Fitting a nanobody to a STAS domain

How does a small binder grip a surface that is partly greasy helix, partly exposed backbone and partly charged? Nonpolar side chains need partners of matching shape, while backbone groups and charges need something in return for the water they give up. That is the problem posed by this site on a STAS domain-containing protein from Bacteroidota, and our binder is a nanobody. Every structure and every change in binding here comes from a computational model that judges predicted interfaces, not from measurement.

The target sequence is: MKIKNENILLVPSKIKGEKKINITLRNELTIYSIESVKDKIFDAVKDYEQIIFDIKDVKNMDLSFVQLLYSVKITADTLNKKISFNVNLSDDIKTLFTNSDLSKVLI

The starting nanobody is: QVQLQESGGGLVQPGGSLRLSCAASGTGNTILMMGWYRQAPGKERELVASILLGGNTAYAESVEGRFTISRDNVKNTLYLQMNSLKPEDTAMYYCRDPFSDSWGQGTQVTVSS

Folding the sequences together gives this model.
Amino acid sequence: MKIKNENILLVPSKIKGEKKINITLRNELTIYSIESVKDKIFDAVKDYEQIIFDIKDVKNMDLSFVQLLYSVKITADTLNKKISFNVNLSDDIKTLFTNSDLSKVLI
Amino acid sequence: QVQLQESGGGLVQPGGSLRLSCAASGTGNTILMMGWYRQAPGKERELVASILLGGNTAYAESVEGRFTISRDNVKNTLYLQMNSLKPEDTAMYYCRDPFSDSWGQGTQVTVSS
């Protein structure tokens, strides 16, 4: 089951007929990892009716990855898909956003 | 079950000030961003201001310099300080976590002489 990417784990529902997928995002969630995960994420949004993100055990994260997640949310909404996000970040990761220069990003 | 409760709206004269509050209850998630939206009669909702987890803020051009978004992480409360209010700021104001489907009931702001 484990694939080559340590930052993403995709687990489709085992229930026959249920188009639901759980996506765990972890470890390195930055501009440097976006290209390795973005196609898998958008393919899941295309192929499934319900997408559940679990964002946990994160060792590094930047605002570029938050922008990716927002784009995923908008895409799923446009396609009328059910999408949800469970986000659990440690205090040291929350601190990383303090010095980011994204003050002009309006979502 | 997440509930969003806006408050602080009211009737104010042009040039006046109001401070809106948004309390979120029942959340266990890290909130990556929050935003204030408004909807005037007959118009679509528009994003007015947003604040990211680290405190970075962004504003619509029409309110920049007059409105200030802030967050109290201890109280889990979002604020919008609105100064130099104009009649075009009249709208129902909503807070939202854009990563959720939750909308509050809104708080009405009316700017009229």

Residues are numbered sequentially along each chain, not by an antibody scheme. At the start, the binder's CDR1 loop lies along the target strand around V87, CDR2 meets target L63, K94 and F97, and CDR3 rests on the helix carrying target Y70 and K73. Each step makes one or more swaps in the running best, which is at first the starting nanobody.

We begin in CDR1. The predicted binding outcome for T30F, compared with the running best, is a loss. Binder T30 pairs its backbone with that of target V87, makes further hydrogen bonds to the backbone of V87 and L89, and nestles against both. The variant cannot be placed reliably. Phenylalanine has no hydroxyl and is much larger, so it probably suits this polar edge poorly.

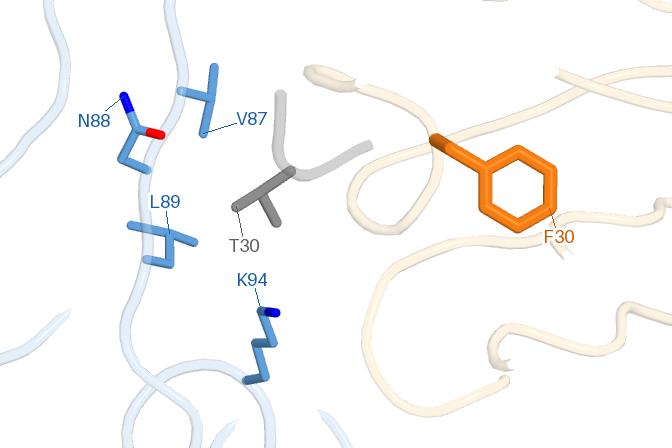
T30F laid onto the earlier pose, with the old side chain gray, the new one orange and target V87, N88, L89 and K94 blue. Only one of the repeated predictions is pictured each time, with dashes for its possible hydrogen bonds; only those that persist from model to model count as bonds in the text.

Predicted affinity after S50D, in CDR2, stands about level with that of the running best. The serine only grazes target V105 and L106, and the aspartate finds no lasting partner. The binder shifts, and its N29 loses a hydrogen bond to the backbone of target F85, apparently at little net cost. The swap is not kept.

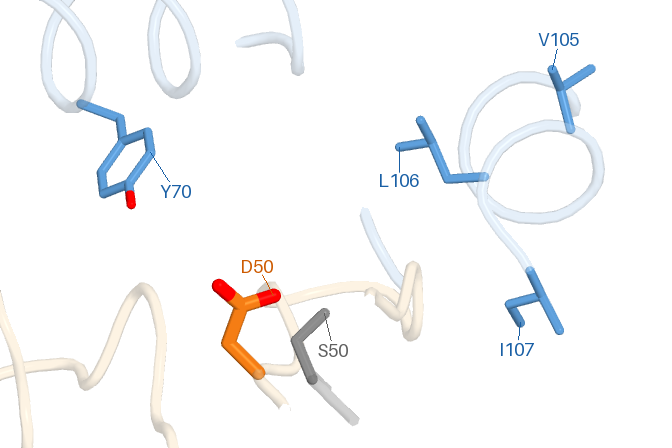
S50D, shown with target Y70, V105, L106 and I107.

The binder with R96S+F99L, both in CDR3, is a weaker predicted hit than the running best. Binder R96 sits near the like charge of target K73, while F99 lies against target V66, L69, Y70 and F85. No dependable pose emerges afterward. Losing the aromatic ring may outweigh any relief from repulsion, but the two swaps cannot be judged separately.

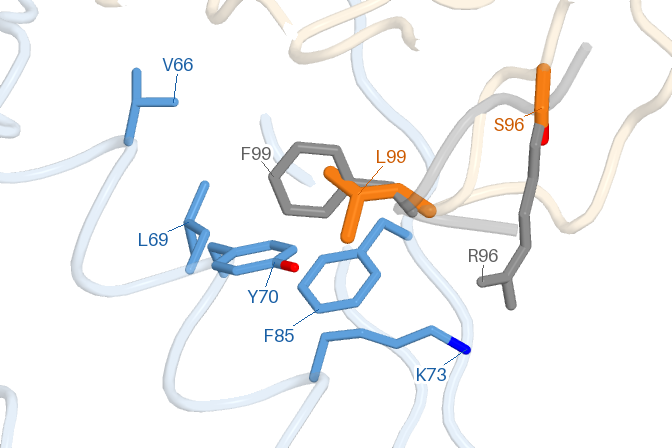
R96S+F99L, shown with target V66, L69, Y70, K73 and F85.

As a result of G54S, in CDR2, predicted affinity is lost. The glycine just brushes target F97 and T98, and the variant's placement is uncertain. A short polar side chain may bring a hydroxyl toward a greasy surface without burying enough to pay for it.

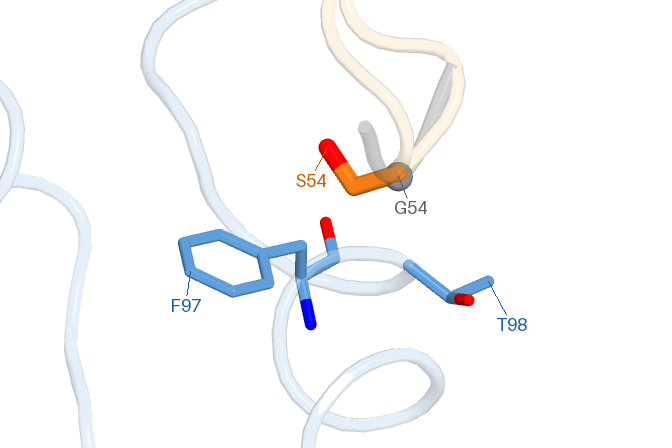
G54S laid onto the earlier pose, with target F97 and T98.

The modelled interaction between the target and the P98A variant suffers badly. In CDR3, binder P98 rests against the ring of target Y70, and with alanine the complex has no convincing arrangement. A lone methyl group plausibly covers too little of that tyrosine.

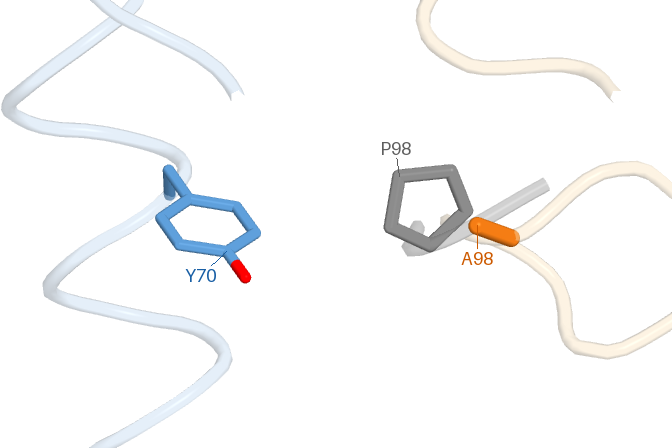
P98A, shown with target Y70.

For D101I, also in CDR3, the computed binding outcome is a large loss against the running best. Binder D101 forms a salt bridge with target K73, although it also lies near the negative charge of target D77. The variant finds no settled pose. Isoleucine cannot pair with lysine, which suggests that the bridge is worth more than the nearby repulsion costs.

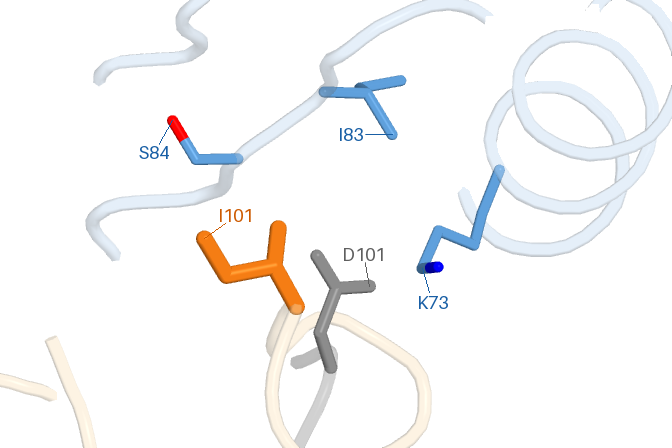
D101I, shown with target K73, I83 and S84.

Expected affinity after T57N, in CDR2, stands far below that of the running best. The threonine makes only glancing contact with target S103, and the variant cannot be positioned with confidence. The contacts do not explain so large a drop.

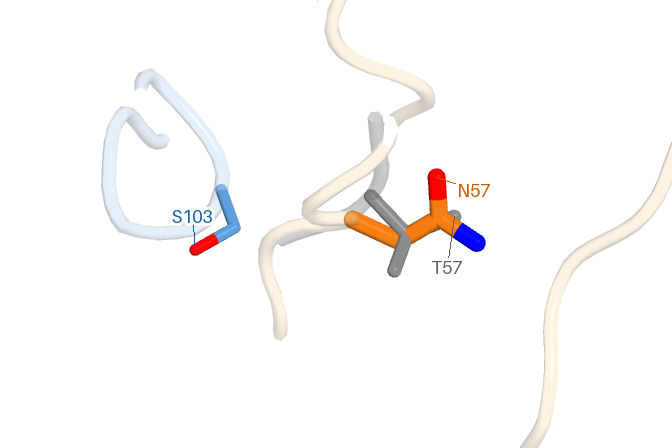
T57N laid onto the earlier pose, with target S103.

The binder with L53I, in CDR2, is a stronger predicted hit than the running best. Leucine and isoleucine both lean on target K94 and F97, so the partners stay the same. Moving the branch closer to the backbone may improve the fit against the lysine's carbon chain and the aromatic ring. We carry L53I forward.

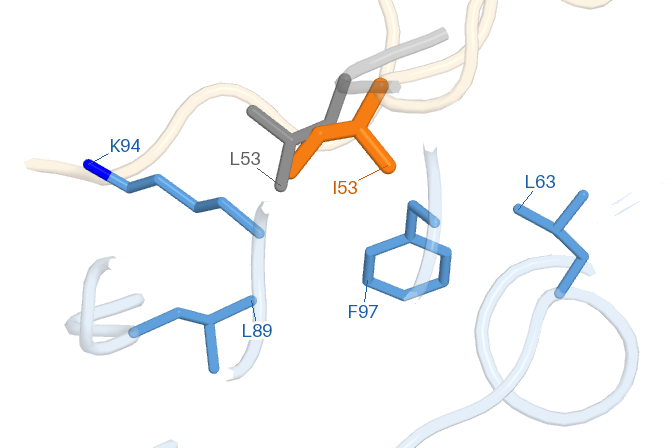
L53I, shown with target L63, L89, K94 and F97.

As a result of T30S, in CDR1, modelled affinity is lost. The threonine hydrogen-bonds to the backbone of target V87 and L89 and touches both, along with target K94. Serine keeps only the packing against V87. It still has a hydroxyl, yet the hydrogen bonds disappear, so threonine's methyl group probably helps hold the residue in position to make them.

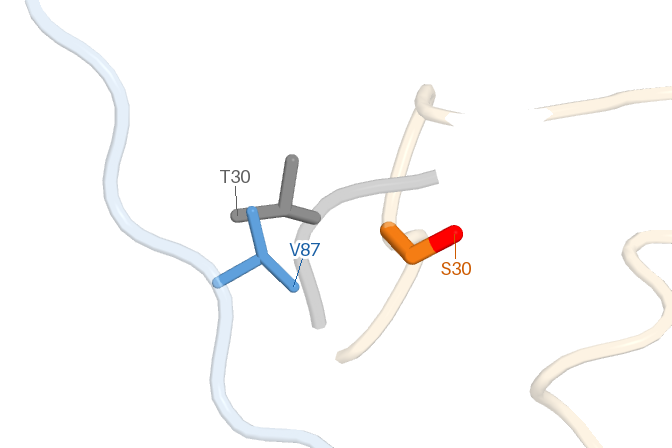
T30S with target V87, the old binder laid onto the new pose.

The predicted interaction between the target and the G54M variant benefits. Where glycine hardly reaches target F97 and T98, methionine stretches from CDR2 to target M61, D62, L63, V66 and F97. Recall that serine fared worse here. The inference is that a side chain pays off at this position when it is long and nonpolar enough to reach that largely hydrophobic patch. G54M joins the running best.

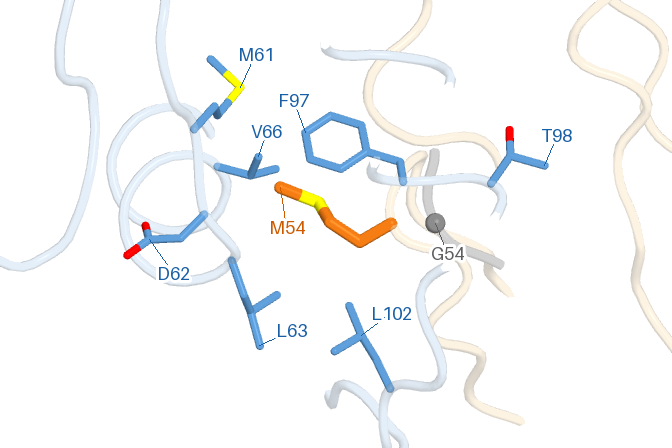
G54M, shown with target M61, D62, L63, V66, F97, T98 and L102.

The computed binding outcome for N56A, again in CDR2, is a gain over the running best. The asparagine lies against target V105, whereas alanine meets target L102, and binder M54 gives up its contact with target M61. A methyl group may suit these greasy neighbours better than an amide that prefers water. This swap stays.

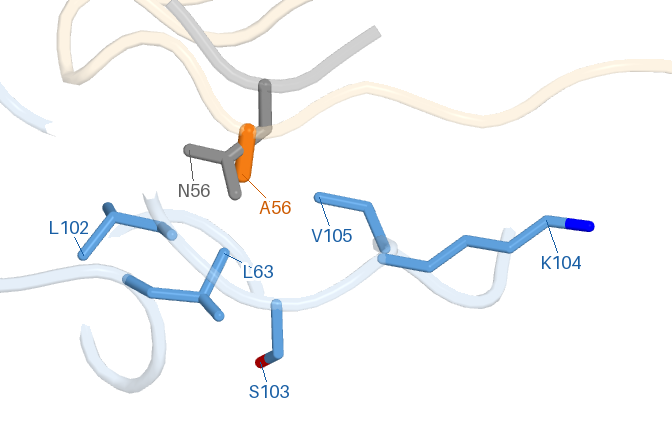
N56A, shown with target L63, L102, S103, K104 and V105.

Predicted affinity after T30L stands far below that of the running best. The CDR1 threonine still bonds to the backbone of target V87 and L89, while the leucine variant has no trustworthy pose. Taken with phenylalanine and serine, this suggests that the position needs both a hydroxyl and a compact, branched shape.

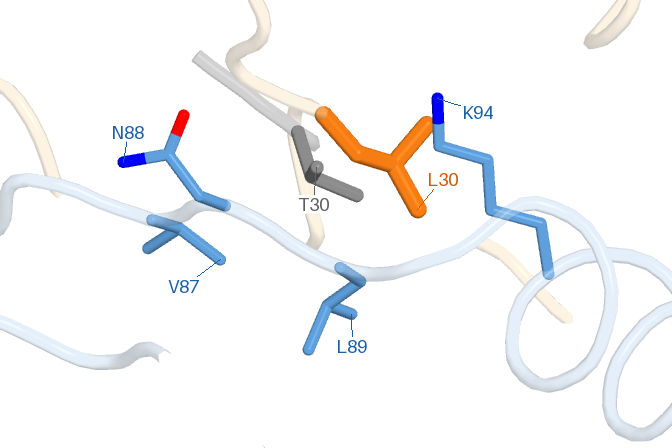
T30L, shown with target V87, N88, L89 and K94.

The binder with P98I, in CDR3, is modelled as a stronger hit than the running best. Isoleucine sits against target Y70, as proline does. The gain comes even though binder R96 moves close to target K73 and binder N29 loses its hydrogen bond to target F85. Given the alanine result, nonpolar bulk against the tyrosine seems to matter more than proline's ring. P98I is carried forward.

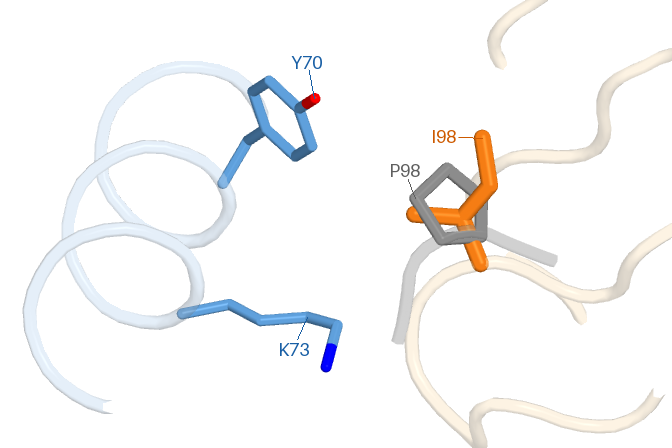
P98I, shown with target Y70 and K73.

As a result of G28D+A58N, predicted affinity is gained. In CDR1, the aspartate only skims target V87 and N88, just as glycine does. In CDR2, alanine touches target I107, but asparagine has no consistent partner. These contacts do not account for the gain, and neither swap can claim it alone. Both enter the running best.

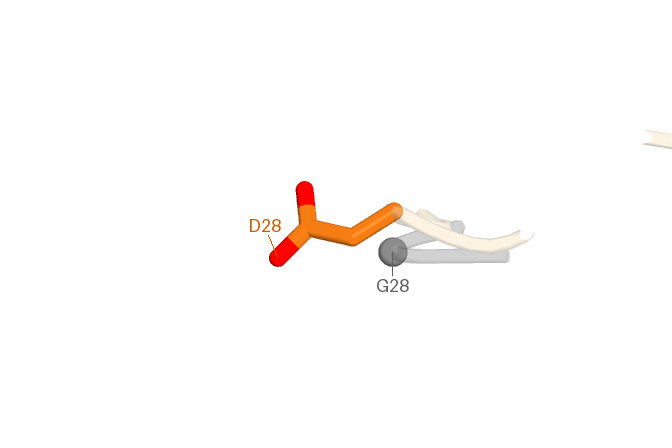
The G28D swap, with no target residue near enough to be drawn.

The modelled interaction between the target and the F99S variant suffers heavily. From CDR3, the phenylalanine spans target L69, Y70, K73 and F85, and serine retains only F85. Binder M33 picks up target L69 and binder L52 picks up target Y70, but these contacts apparently cannot replace a broad ring wedged between helix and strand.

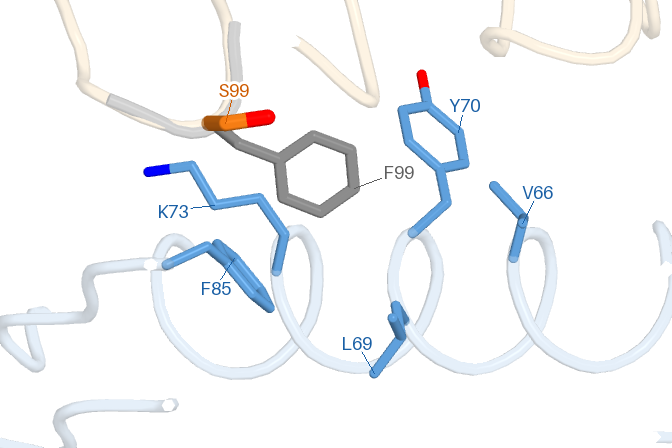
F99S, shown with target V66, L69, Y70, K73 and F85.

For M33Q+R96M, the predicted binding outcome is a large loss against the running best. Binder M33, in CDR1, now lies on target Y70, and binder R96, in CDR3, is near target K73. The variant's position is unresolved. An amide may be a poor substitute for methionine beside the ring, or the arginine may support its own loop, and this step cannot tell us which swap is responsible.

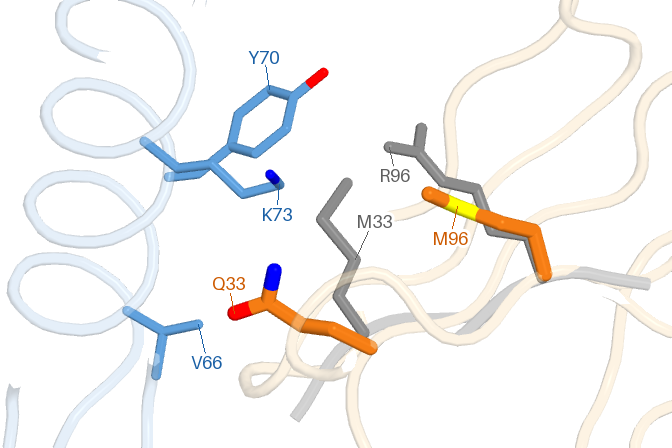
M33Q+R96M laid onto the earlier pose, with target V66, Y70 and K73.

Computed affinity after M33L stands below that of the running best. Leucine still touches target Y70, and binder M54 regains target M61, but binder I98 loses its hold on Y70. Perhaps the flexible, unbranched methionine shares that tyrosine with CDR3 more easily than leucine can.

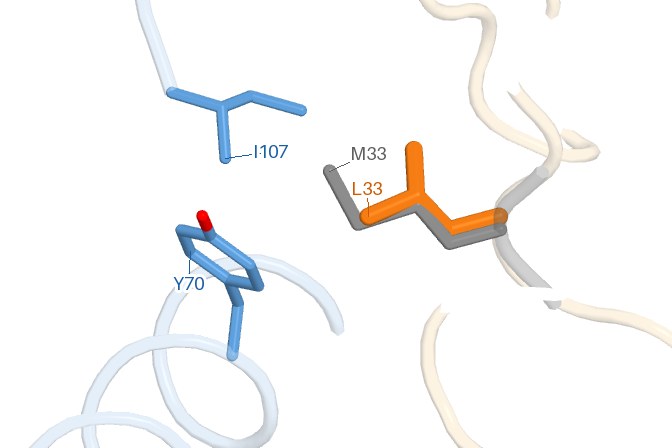
M33L, shown with target Y70 and I107.

The overall best design therefore carries G28D+L53I+G54M+N56A+A58N+P98I. It is predicted to bind far better than the starting nanobody, and its interface is modelled with confidence.

Its sequence is: QVQLQESGGGLVQPGGSLRLSCAASGTDNTILMMGWYRQAPGKERELVASILIMGATNYAESVEGRFTISRDNVKNTLYLQMNSLKPEDTAMYYCRDIFSDSWGQGTQVTVSS

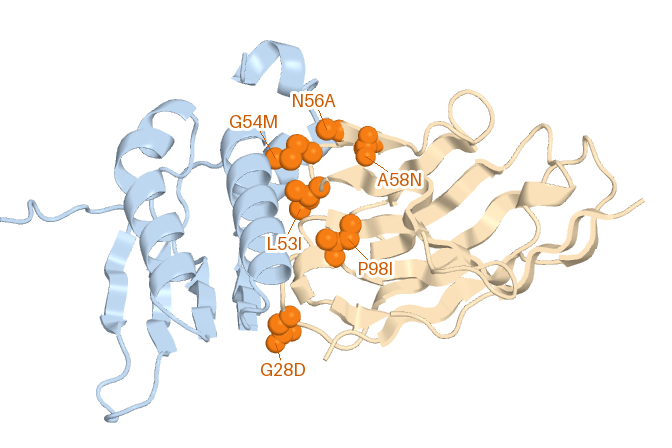
The whole final complex, with the target pale blue, the binder pale orange and the side chains that differ from the start as orange spheres.

So what does this target want from a binder? Along the target backbone at V87 and L89, the predictions favor hydrogen bonds from a threonine at binder position 30, with N29 bonding alongside it. Around target Y70, they favor a nonpolar cluster from the binder: flexible methionine at 33, bulky isoleucine at 98 and an aromatic ring at 99, flanked by an aspartate at 101 that pairs with target K73. Toward target L63, F97 and L102, they favor isoleucine at binder position 53, a long hydrophobic side chain at 54 and a small one at 56. Binder D28 and N58 are supported only as a pair.

The predictions argue against enlarging or trimming binder T30, shrinking 98 or 99, putting a short polar group at 54, or giving up the salt bridge. They also counsel care with binder T57, which is sensitive despite its faint contact, and with binder R96, whose charge looks misplaced but whose removal, tried only alongside other swaps, brings no predicted gain.